Engineer: The target is an IclR-ED domain-containing protein from Actinomycetes, possibly just one domain of it. Its site spans a β-strand, neighbouring helices and a loop.

Target sequence: MGRPSVAHATATGKVMLAFGAGGLPSVPLAARTRRTITTRAALEQELERVRARGWAESIGEREDDLNAVAAPISDNRSAPVAILGVQGPASRFNAKRIRAAIVLLREHAEGLSAALGARRPV

Starting minibinder: MKIKKELTLEDVSDLSDEEWEIILEILEDLAEKIAEISPKPLKGESVKLSFPDDYGEGRFREATISLEDDE

A model of the two together, with the target as the first chain:
Amino acid sequence: MGRPSVAHATATGKVMLAFGAGGLPSVPLAARTRRTITTRAALEQELERVRARGWAESIGEREDDLNAVAAPISDNRSAPVAILGVQGPASRFNAKRIRAAIVLLREHAEGLSAALGARRPV
Amino acid sequence: MKIKKELTLEDVSDLSDEEWEIILEILEDLAEKIAEISPKPLKGESVKLSFPDDYGEGRFREATISLEDDE
């Protein structure tokens, strides 16, 4: 049983839901903004996209003025050991900058995954 | 340019000092690169590393680097 959740509305939370061991939240998907995903079917579709591309975004979904992207940090296990994120005000961290940030995010997430996995091989 | 760092670690017993040095180095590099693509003056952007320590059962650990220009 999870706590009341905003995981469906954050980039970090979507990574946790997409790559973690748990299922969708058992509680209602609260609407934080008009852009928040509030149905389980829509959330599942979003999580499929996250799993396919390897990163998540939240575009004004938790707060109108907040955009974020996130990626999992994995070792030799299936679930992420950490989640790397970049965020900023929506007017500043706009679509163009998000596209650039995703490239940086994925590169640095790979670096962290290697560093954490290499230091503690199983 | 001035990068404010806010490290909110509740419990670091699972990671060594050496492990944290490597992590912080990578986070600082990402923060610098995000700053390079961000409008000036820097305001409100941040880089965050979250450790999913049982997500509500375990210890909470998170490192945040907030971007802000010098005054």
């Amino acid at each position: 049983m999870g706590r009341p959740s905003v995981a469906h509305a954050t980039a970090t939370g979507k990574v946790m839901l997409a790559f973690g061991a748990g299922g969708l939240p058992s509680v209602p998907l609260a609407a934080r903004t008009r852009r928040t995903i509030t149905t389980r079917a829509a959330l599942e579709q979003e999580l499929e996209r996250v799993r396919a591309r390897g990163w998540a975004e939240s575009i004004g979904e938790r707060e109108d003025d907040l955009n974020a992207v996130a990626a999992p940090i994995s070792d030799n296990r299936s679930a992420p050991v950490a989640i790397l994120g970049v965020q900023g005000p929506a007017s500043r961290f706009n679509a163009k900058r998000i596209r650039a940030a995703i490239v940086l995010l994925r590169e640095h997430a790979e670096g962290l995954s290697a560093a954490l996995g290499a230091r503690r091989p199983v | 340019m001035k990068i404010k760092k806010e490290l909110t670690l509740e419990d670091v017993s699972d990671l060594s000092d050496e492990e944290w040095e490597i992590i912080l180095e990578i986070l600082e590099d990402l923060a610098e690169k995000i700053a390079e693509i961000s409008p000036k003056p820097l305001k409100g952007e941040s880089v965050k590393l979250s450790f999913p320590d049982d997500y509500g059962e375990g210890r909470f650990r998170e490192a945040t680097i907030s971007l802000e220009d010098d005054e």

How do they fit together?

Analyst: The structures are modelled, so every binding effect is a prediction rather than a measurement. The binder's first helix lays Ile23, Ile26, Leu30, Ile34 and Ile37 along a largely hydrophobic target surface. Its second strand pairs with the backbone of target Ile83, Gly85 and Gln87, and the intervening loop holds target Arg92. Each mutant is compared with the parent, the best design so far.

Engineer: How does a binder with threonine in place of both Ile26 and Ser38, and phenylalanine in place of both Leu42 and Pro52, stack up?

Analyst: Roughly level in predicted binding. Thr26 still meets target His108 and Leu112, while Phe52 reaches a patch around target Met16, Val81 and Ile83. Binder Ile23 loses target Leu116, so gains and losses may cancel.

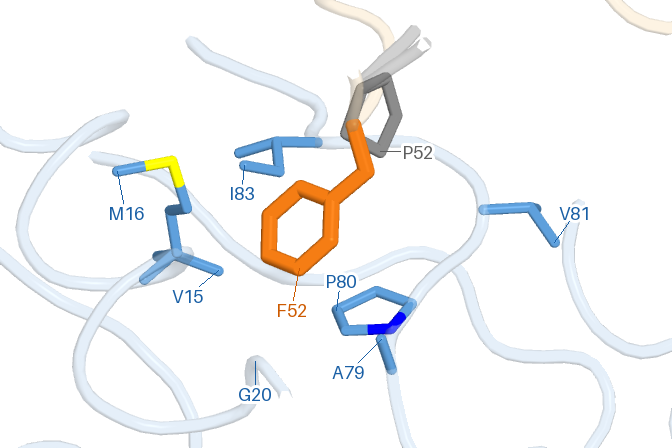
Phenylalanine in place of Pro52 near target Met16, Val81 and Ile83, with the old side chain gray, the new orange and target residues blue. These views use one predicted model apiece and draw its polar contacts as dashes; the text follows the consensus of the predictions, so the two can differ.

Engineer: Were the binder to carry only leucine in place of Pro52, how would it fare?

Analyst: Likely on par with the parent, by prediction. Proline only grazes the target, whereas leucine rests against target Met16, Pro80, Val81 and Ile83. It also forms a backbone hydrogen bond with Val81, plausibly through the amide hydrogen that proline lacks. These additions bring no evident advantage.

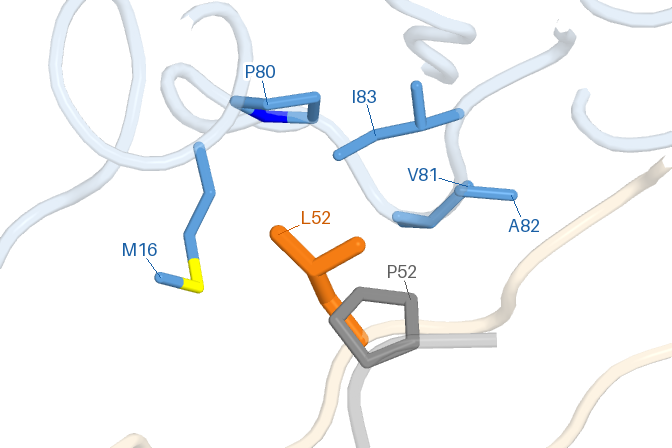
Leucine in place of Pro52, with target Met16, Pro80, Val81 and Ile83.

Engineer: Take leucine in place of both Glu18 and Phe51, phenylalanine in place of Leu30 and threonine in place of Lys33. A weaker or stronger partner?

Analyst: Weaker, the prediction suggests. Phe30 adds target Val86 and Leu105 but drops the backbone hydrogen bond to His108, and binder Ile23 loses target Leu112 and Leu116. The larger ring may shift the helix, though no substitution is isolated.

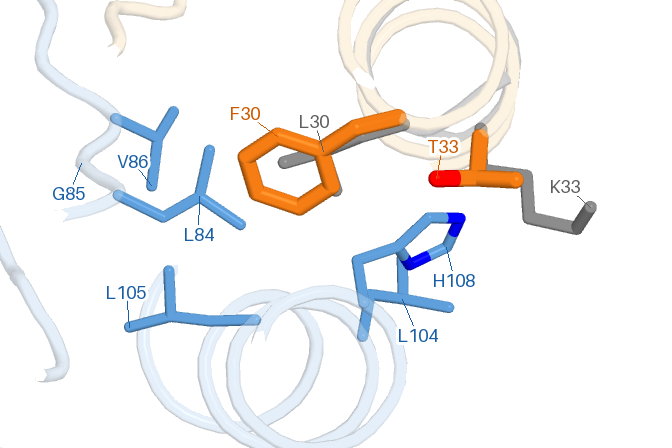
Phenylalanine in place of Leu30 and threonine in place of Lys33, near target Leu84, Leu104 and His108.

Engineer: I only have budget for improvements. Does arginine in place of Lys5 qualify?

Analyst: It doesn't; predicted binding is flat. This first-strand position keeps its positive charge and has no lasting target contact either way.

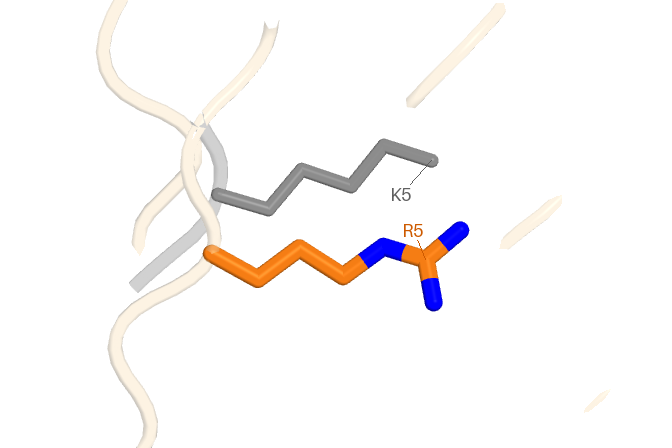
Arginine in place of Lys5, with no target residue nearby.

Engineer: Any binding benefit from isoleucine in place of Lys33?

Analyst: None. It's a large predicted liability, leaving no reliable bound arrangement. Lys33 lies against target Leu104. Lysine offers a flexible hydrocarbon stem with a water-friendly tip, which a stiff, branched isoleucine may be unable to imitate.

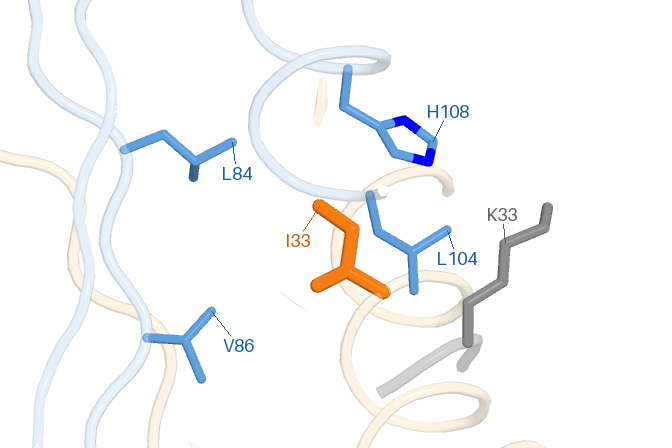
Isoleucine in place of Lys33, near target Leu104 and His108.

Engineer: Is binding lost with arginine in place of Glu18, lysine in place of Ser38, aspartate in place of Lys48 and alanine in place of Leu49?

Analyst: Yes, predicted binding declines sharply, and the binder's placement becomes uncertain. In the parent, Lys48 pairs with target Gly85, and Leu49 covers target Ala82 and Leu84. Aspartate suits strands poorly and alanine buries little, so damage to that strand is one possibility.

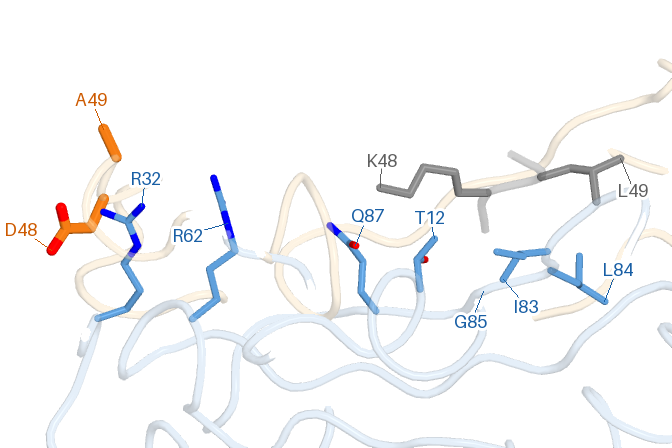
Alanine in place of Leu49 and aspartate in place of Lys48, overlaid on the parent's pose near target Leu84 and Gly85.

Engineer: How does proline in place of Tyr55 compare with the parent?

Analyst: About level, as modelled. This loop tyrosine only brushes target Met16, so little seems lost when proline makes no lasting contact.

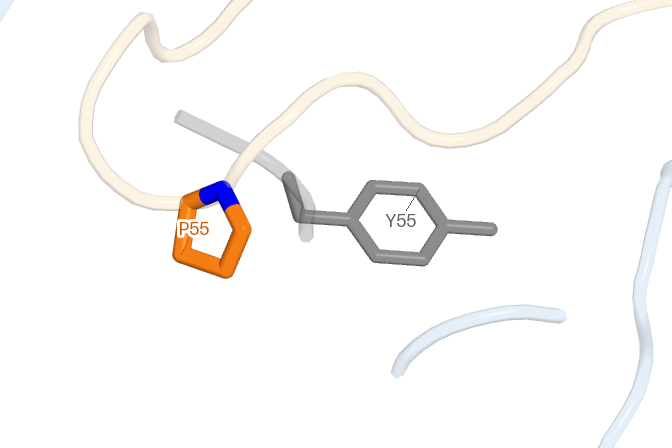
Proline in place of Tyr55, with the old binder overlaid on the new pose and no target residue nearby.

Engineer: Suppose it carries valine in place of Ser38, glutamine in place of Pro39, threonine in place of Glu45 and proline in place of Phe60. How would it fare?

Analyst: Better than the parent, by prediction, so this mutant becomes the new parent. Ser38 only grazes target Arg97, whereas Val38, at the helix end, hydrogen-bonds through its backbone to target Arg92 and Arg97. Gln39 keeps a backbone bond to Arg92, and binder Lys40 gains one as Lys43 loses its own. Thr45 gives up the salt bridge to that arginine, and Pro60 stays off the interface. Backbone carbonyls may now face the arginines more favorably, but no single substitution can take the credit.

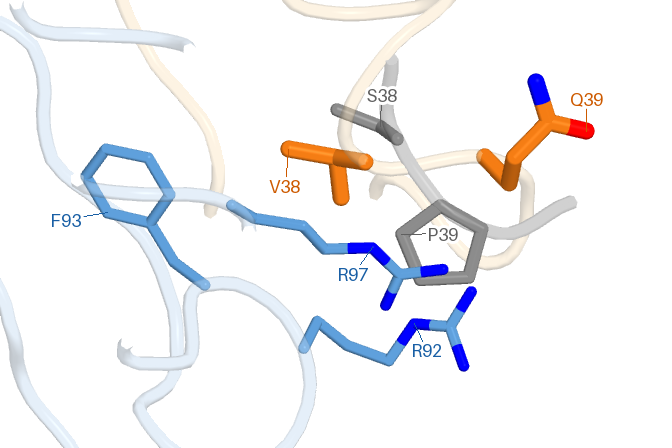
Glutamine in place of Pro39 and valine in place of Ser38, with target Arg92, Phe93 and Arg97.

Engineer: Weaker or stronger with methionine in place of Leu15, leucine in place of Ile22, phenylalanine in place of Ile26 and asparagine in place of Leu30?

Analyst: Much weaker, it appears, with no dependable complex predicted. In the parent, Leu15 meets target Leu116, Ile26 meets target His108 and Leu112, and Leu30 sits among target Leu84, Leu104 and His108. Burying polar asparagine there could be costly, though the other substitutions may contribute.

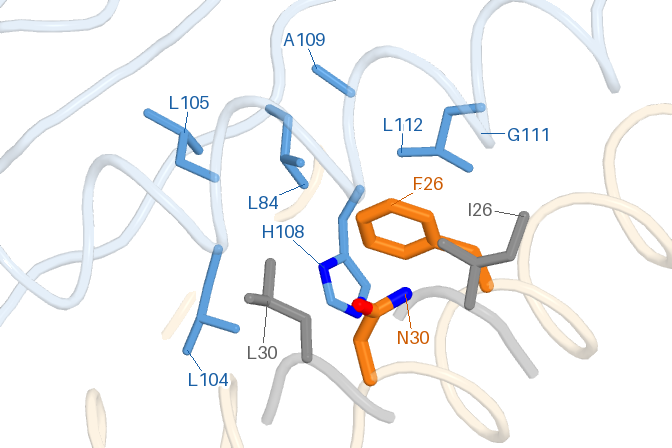
Phenylalanine in place of Ile26 and asparagine in place of Leu30, overlaid on the parent's pose near target Leu84, His108 and Leu112.

Engineer: Does my budget stretch to alanine in place of Ile26, glutamate in place of Asp29, aspartate in place of Lys40 and isoleucine in place of Phe51?

Analyst: It doesn't; predicted binding drops steeply. Ala26 no longer reaches target His108, and Glu29 loses the hydrogen bond to it. Binder positions 38, 39 and 40 also lose their backbone bonds to target Arg92. Loosening helix and loop together may explain the drop.

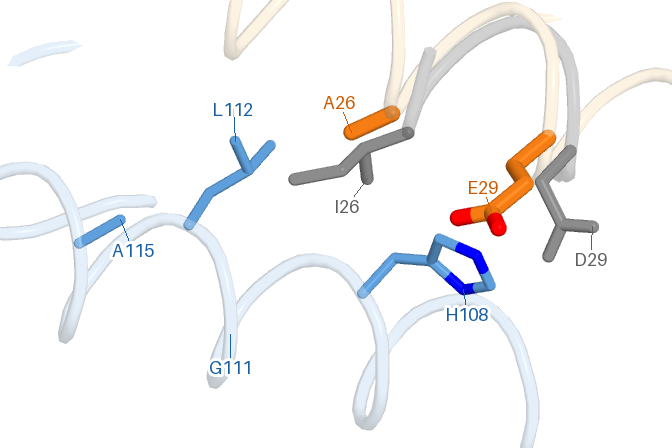
Alanine in place of Ile26 and glutamate in place of Asp29, near target His108 and Leu112.

Engineer: Any benefit from leucine in place of Pro52 in this parent?

Analyst: No predicted benefit, no harm. Leucine again bonds to the backbone of target Val81, but trades target Met16 and Ala82 for Pro80 and Ile83, apparently an even exchange.

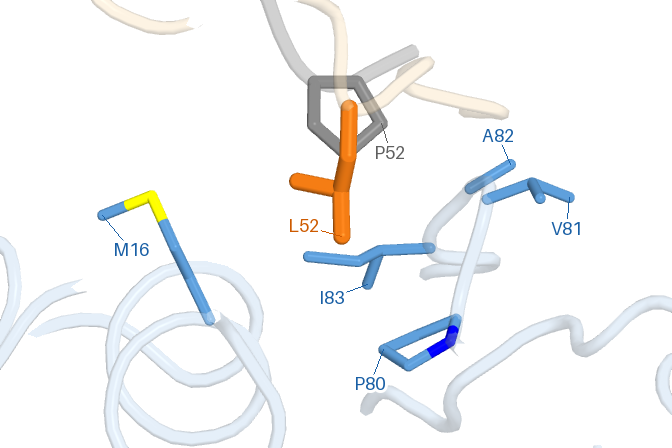
Leucine in place of Pro52, beside target Pro80, Val81 and Ile83.

Engineer: Is binding lost with threonine in place of Ser50?

Analyst: No, it's predicted to be preserved. Both pair with target Ile83 through the backbone, which presumably leaves some freedom in the side chain.

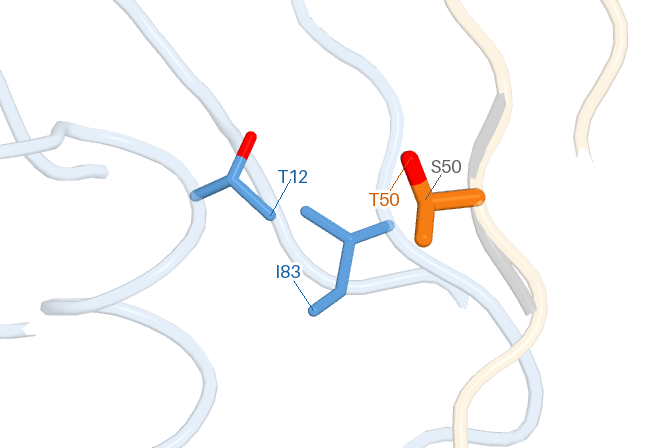
Threonine in place of Ser50, with target Thr12 and Ile83.

Engineer: How does glutamine in place of Leu30 stack up, together with leucine in place of Ile34, isoleucine in place of Leu49 and serine in place of Tyr55?

Analyst: Far behind in the prediction, with no trustworthy placement. The parent's Leu30 and Leu49 both touch target Leu84, and its Ile34 meets target Val86 and Ala101. Added polarity and altered branching could each spoil that hydrophobic fit.

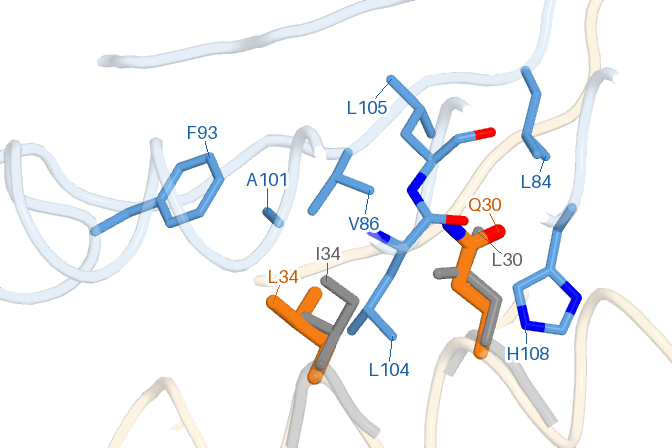
Glutamine in place of Leu30 and leucine in place of Ile34, near target Leu84, Val86 and Leu104.

Engineer: How would the binder fare with leucine in place of Trp20?

Analyst: Likely better, the prediction says, and this mutant becomes the parent. Neither side chain at this helix position steadily touches the target. Elsewhere, binder Glu18, Val47 and Leu49 gain contact with target Arg119, Val86 and Leu112 respectively, while binder Ile23 loses target Leu112 and binder Pro52 loses target Val81. The effect seems indirect: a smaller residue may let helix and strand settle differently.

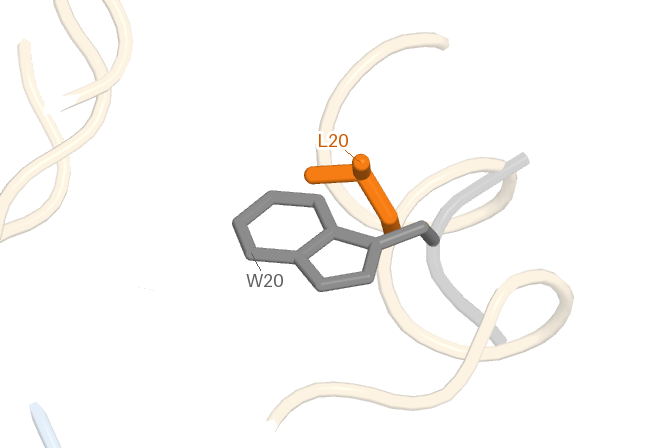
Leucine in place of Trp20, with no target residue nearby.

Engineer: On that background, does leucine in place of Pro52 make a weaker or stronger partner?

Analyst: Apparently neither, as computed. Leucine keeps target Met16 and adds Pro80, Val81 and Ile83, along with the backbone bond to Val81. Extra contact at this edge again seems to matter little.

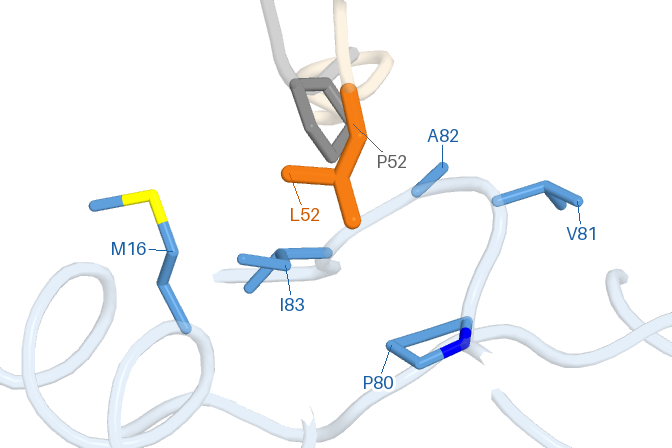
Leucine in place of Pro52, near target Met16, Val81 and Ile83.

Engineer: Does leucine in place of Ile3 qualify as an improvement?

Analyst: It doesn't; expected binding is flat. These similar side chains, near the binder's amino terminus, both stay off the interface.

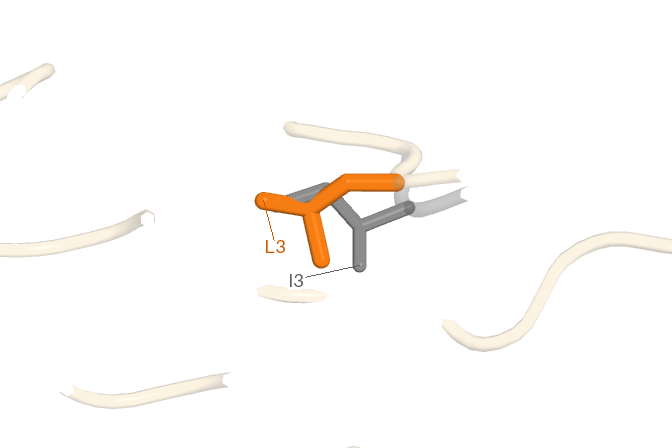
Leucine in place of Ile3, with no target residue nearby.

Engineer: Any benefit from glutamate in place of Leu7?

Analyst: None. It's a predicted liability. Neither residue holds the target, yet binder Glu18 loses its salt bridge to target Arg119, and binder Val47 loses target Val86. A charge in the first strand may disturb the binder's own packing.

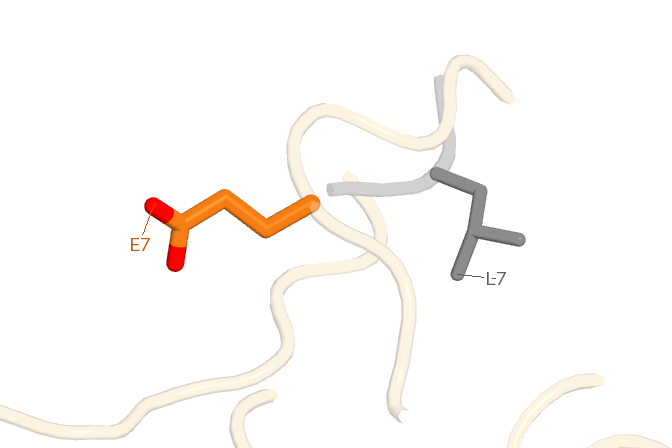
Glutamate in place of Leu7, with the old binder overlaid on the new pose and no target residue nearby.

Engineer: Is binding lost with glutamine in place of Leu30, isoleucine in place of Val38, alanine in place of Val47 and methionine in place of Lys48?

Analyst: Yes, predicted binding falls heavily, and no convincing complex emerges. In the parent, Val38 holds target Arg92 and Arg97, Val47 touches target Val86, and Lys48 pairs with target Gly85. A polar residue in Leu30's hydrophobic seat is again a suspect, though alanine could also leave a gap.

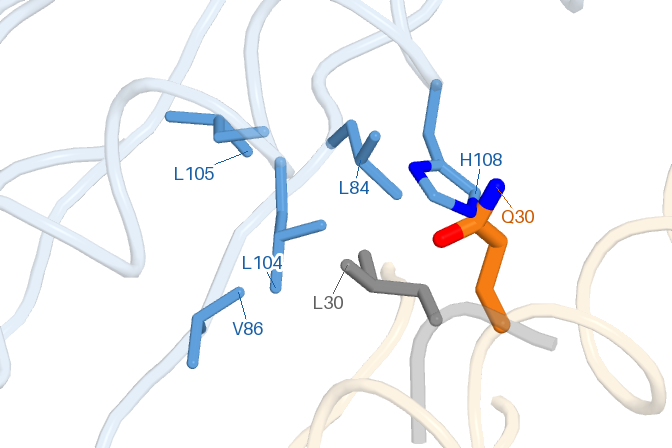
Glutamine in place of Leu30, overlaid on the parent's pose near target Leu84, Leu104 and His108.

Engineer: How does threonine in place of Ser50 stack up against this parent?

Analyst: Roughly level, by prediction. It keeps the pairing with target Ile83 and adds contact with target Thr12, perhaps offset by the lost salt bridge between binder Glu18 and target Arg119.

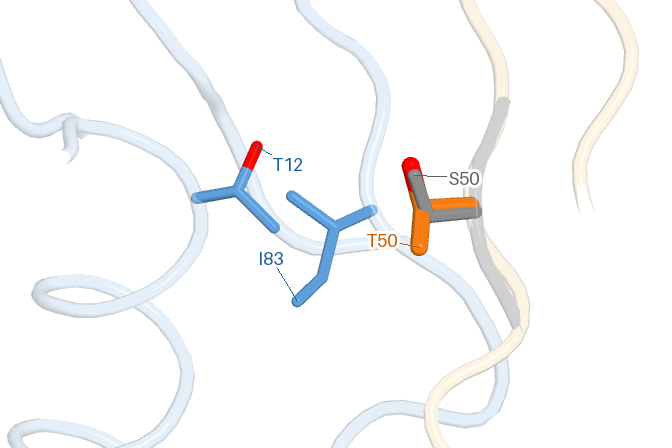
Threonine in place of Ser50, beside target Thr12 and Ile83.

Engineer: Which design is best overall?

Analyst: The one carrying Leu20, Val38, Gln39, Thr45 and Pro60. It is predicted to bind far better than the start, with a confidently modelled interface.

Its sequence: MKIKKELTLEDVSDLSDEELEIILEILEDLAEKIAEIVQKPLKGTSVKLSFPDDYGEGRPREATISLEDDE

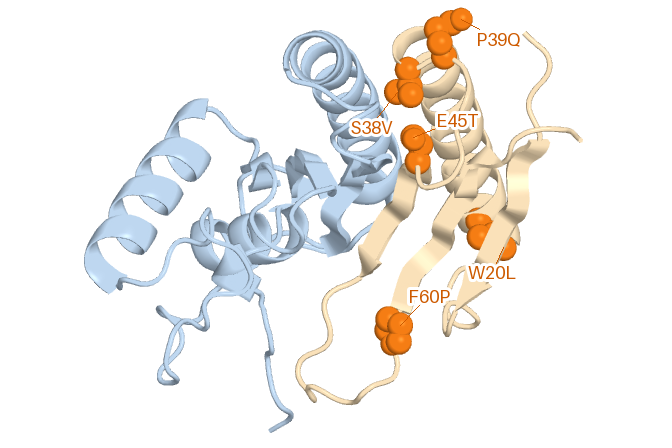
The whole final complex, with the target pale blue, the binder pale orange and side chains that differ from the start as orange spheres.

Engineer: So what does this target want from a binder?

Analyst: The predictions favor a helix with aliphatic side chains at 23, 26, 30, 34 and 37, covering the target's surface from Leu116 to Ala100, although threonine at 26 is tolerated in one combination. They favor keeping Asp29 by target His108 and the long, flexible Lys33 over target Leu104. Binder residues 38 to 41 offer backbone hydrogen bonds to target Arg92, with Val38 also reaching Arg97, and the salt bridge from position 45 appears dispensable. Along the binder's strand, 46, 48 and 50 supply backbone pairing, while 47, 49 and 51 supply hydrophobic side chains.

Away from the interface, the predictions prefer leucine to tryptophan at 20 and to glutamate at 7. They argue against isoleucine at 33 and, from combined substitutions only, against polar residues at 30 or alanine at 26, 47 or 49. Extra contacts from 50 or 52 bring no predicted gain on their own.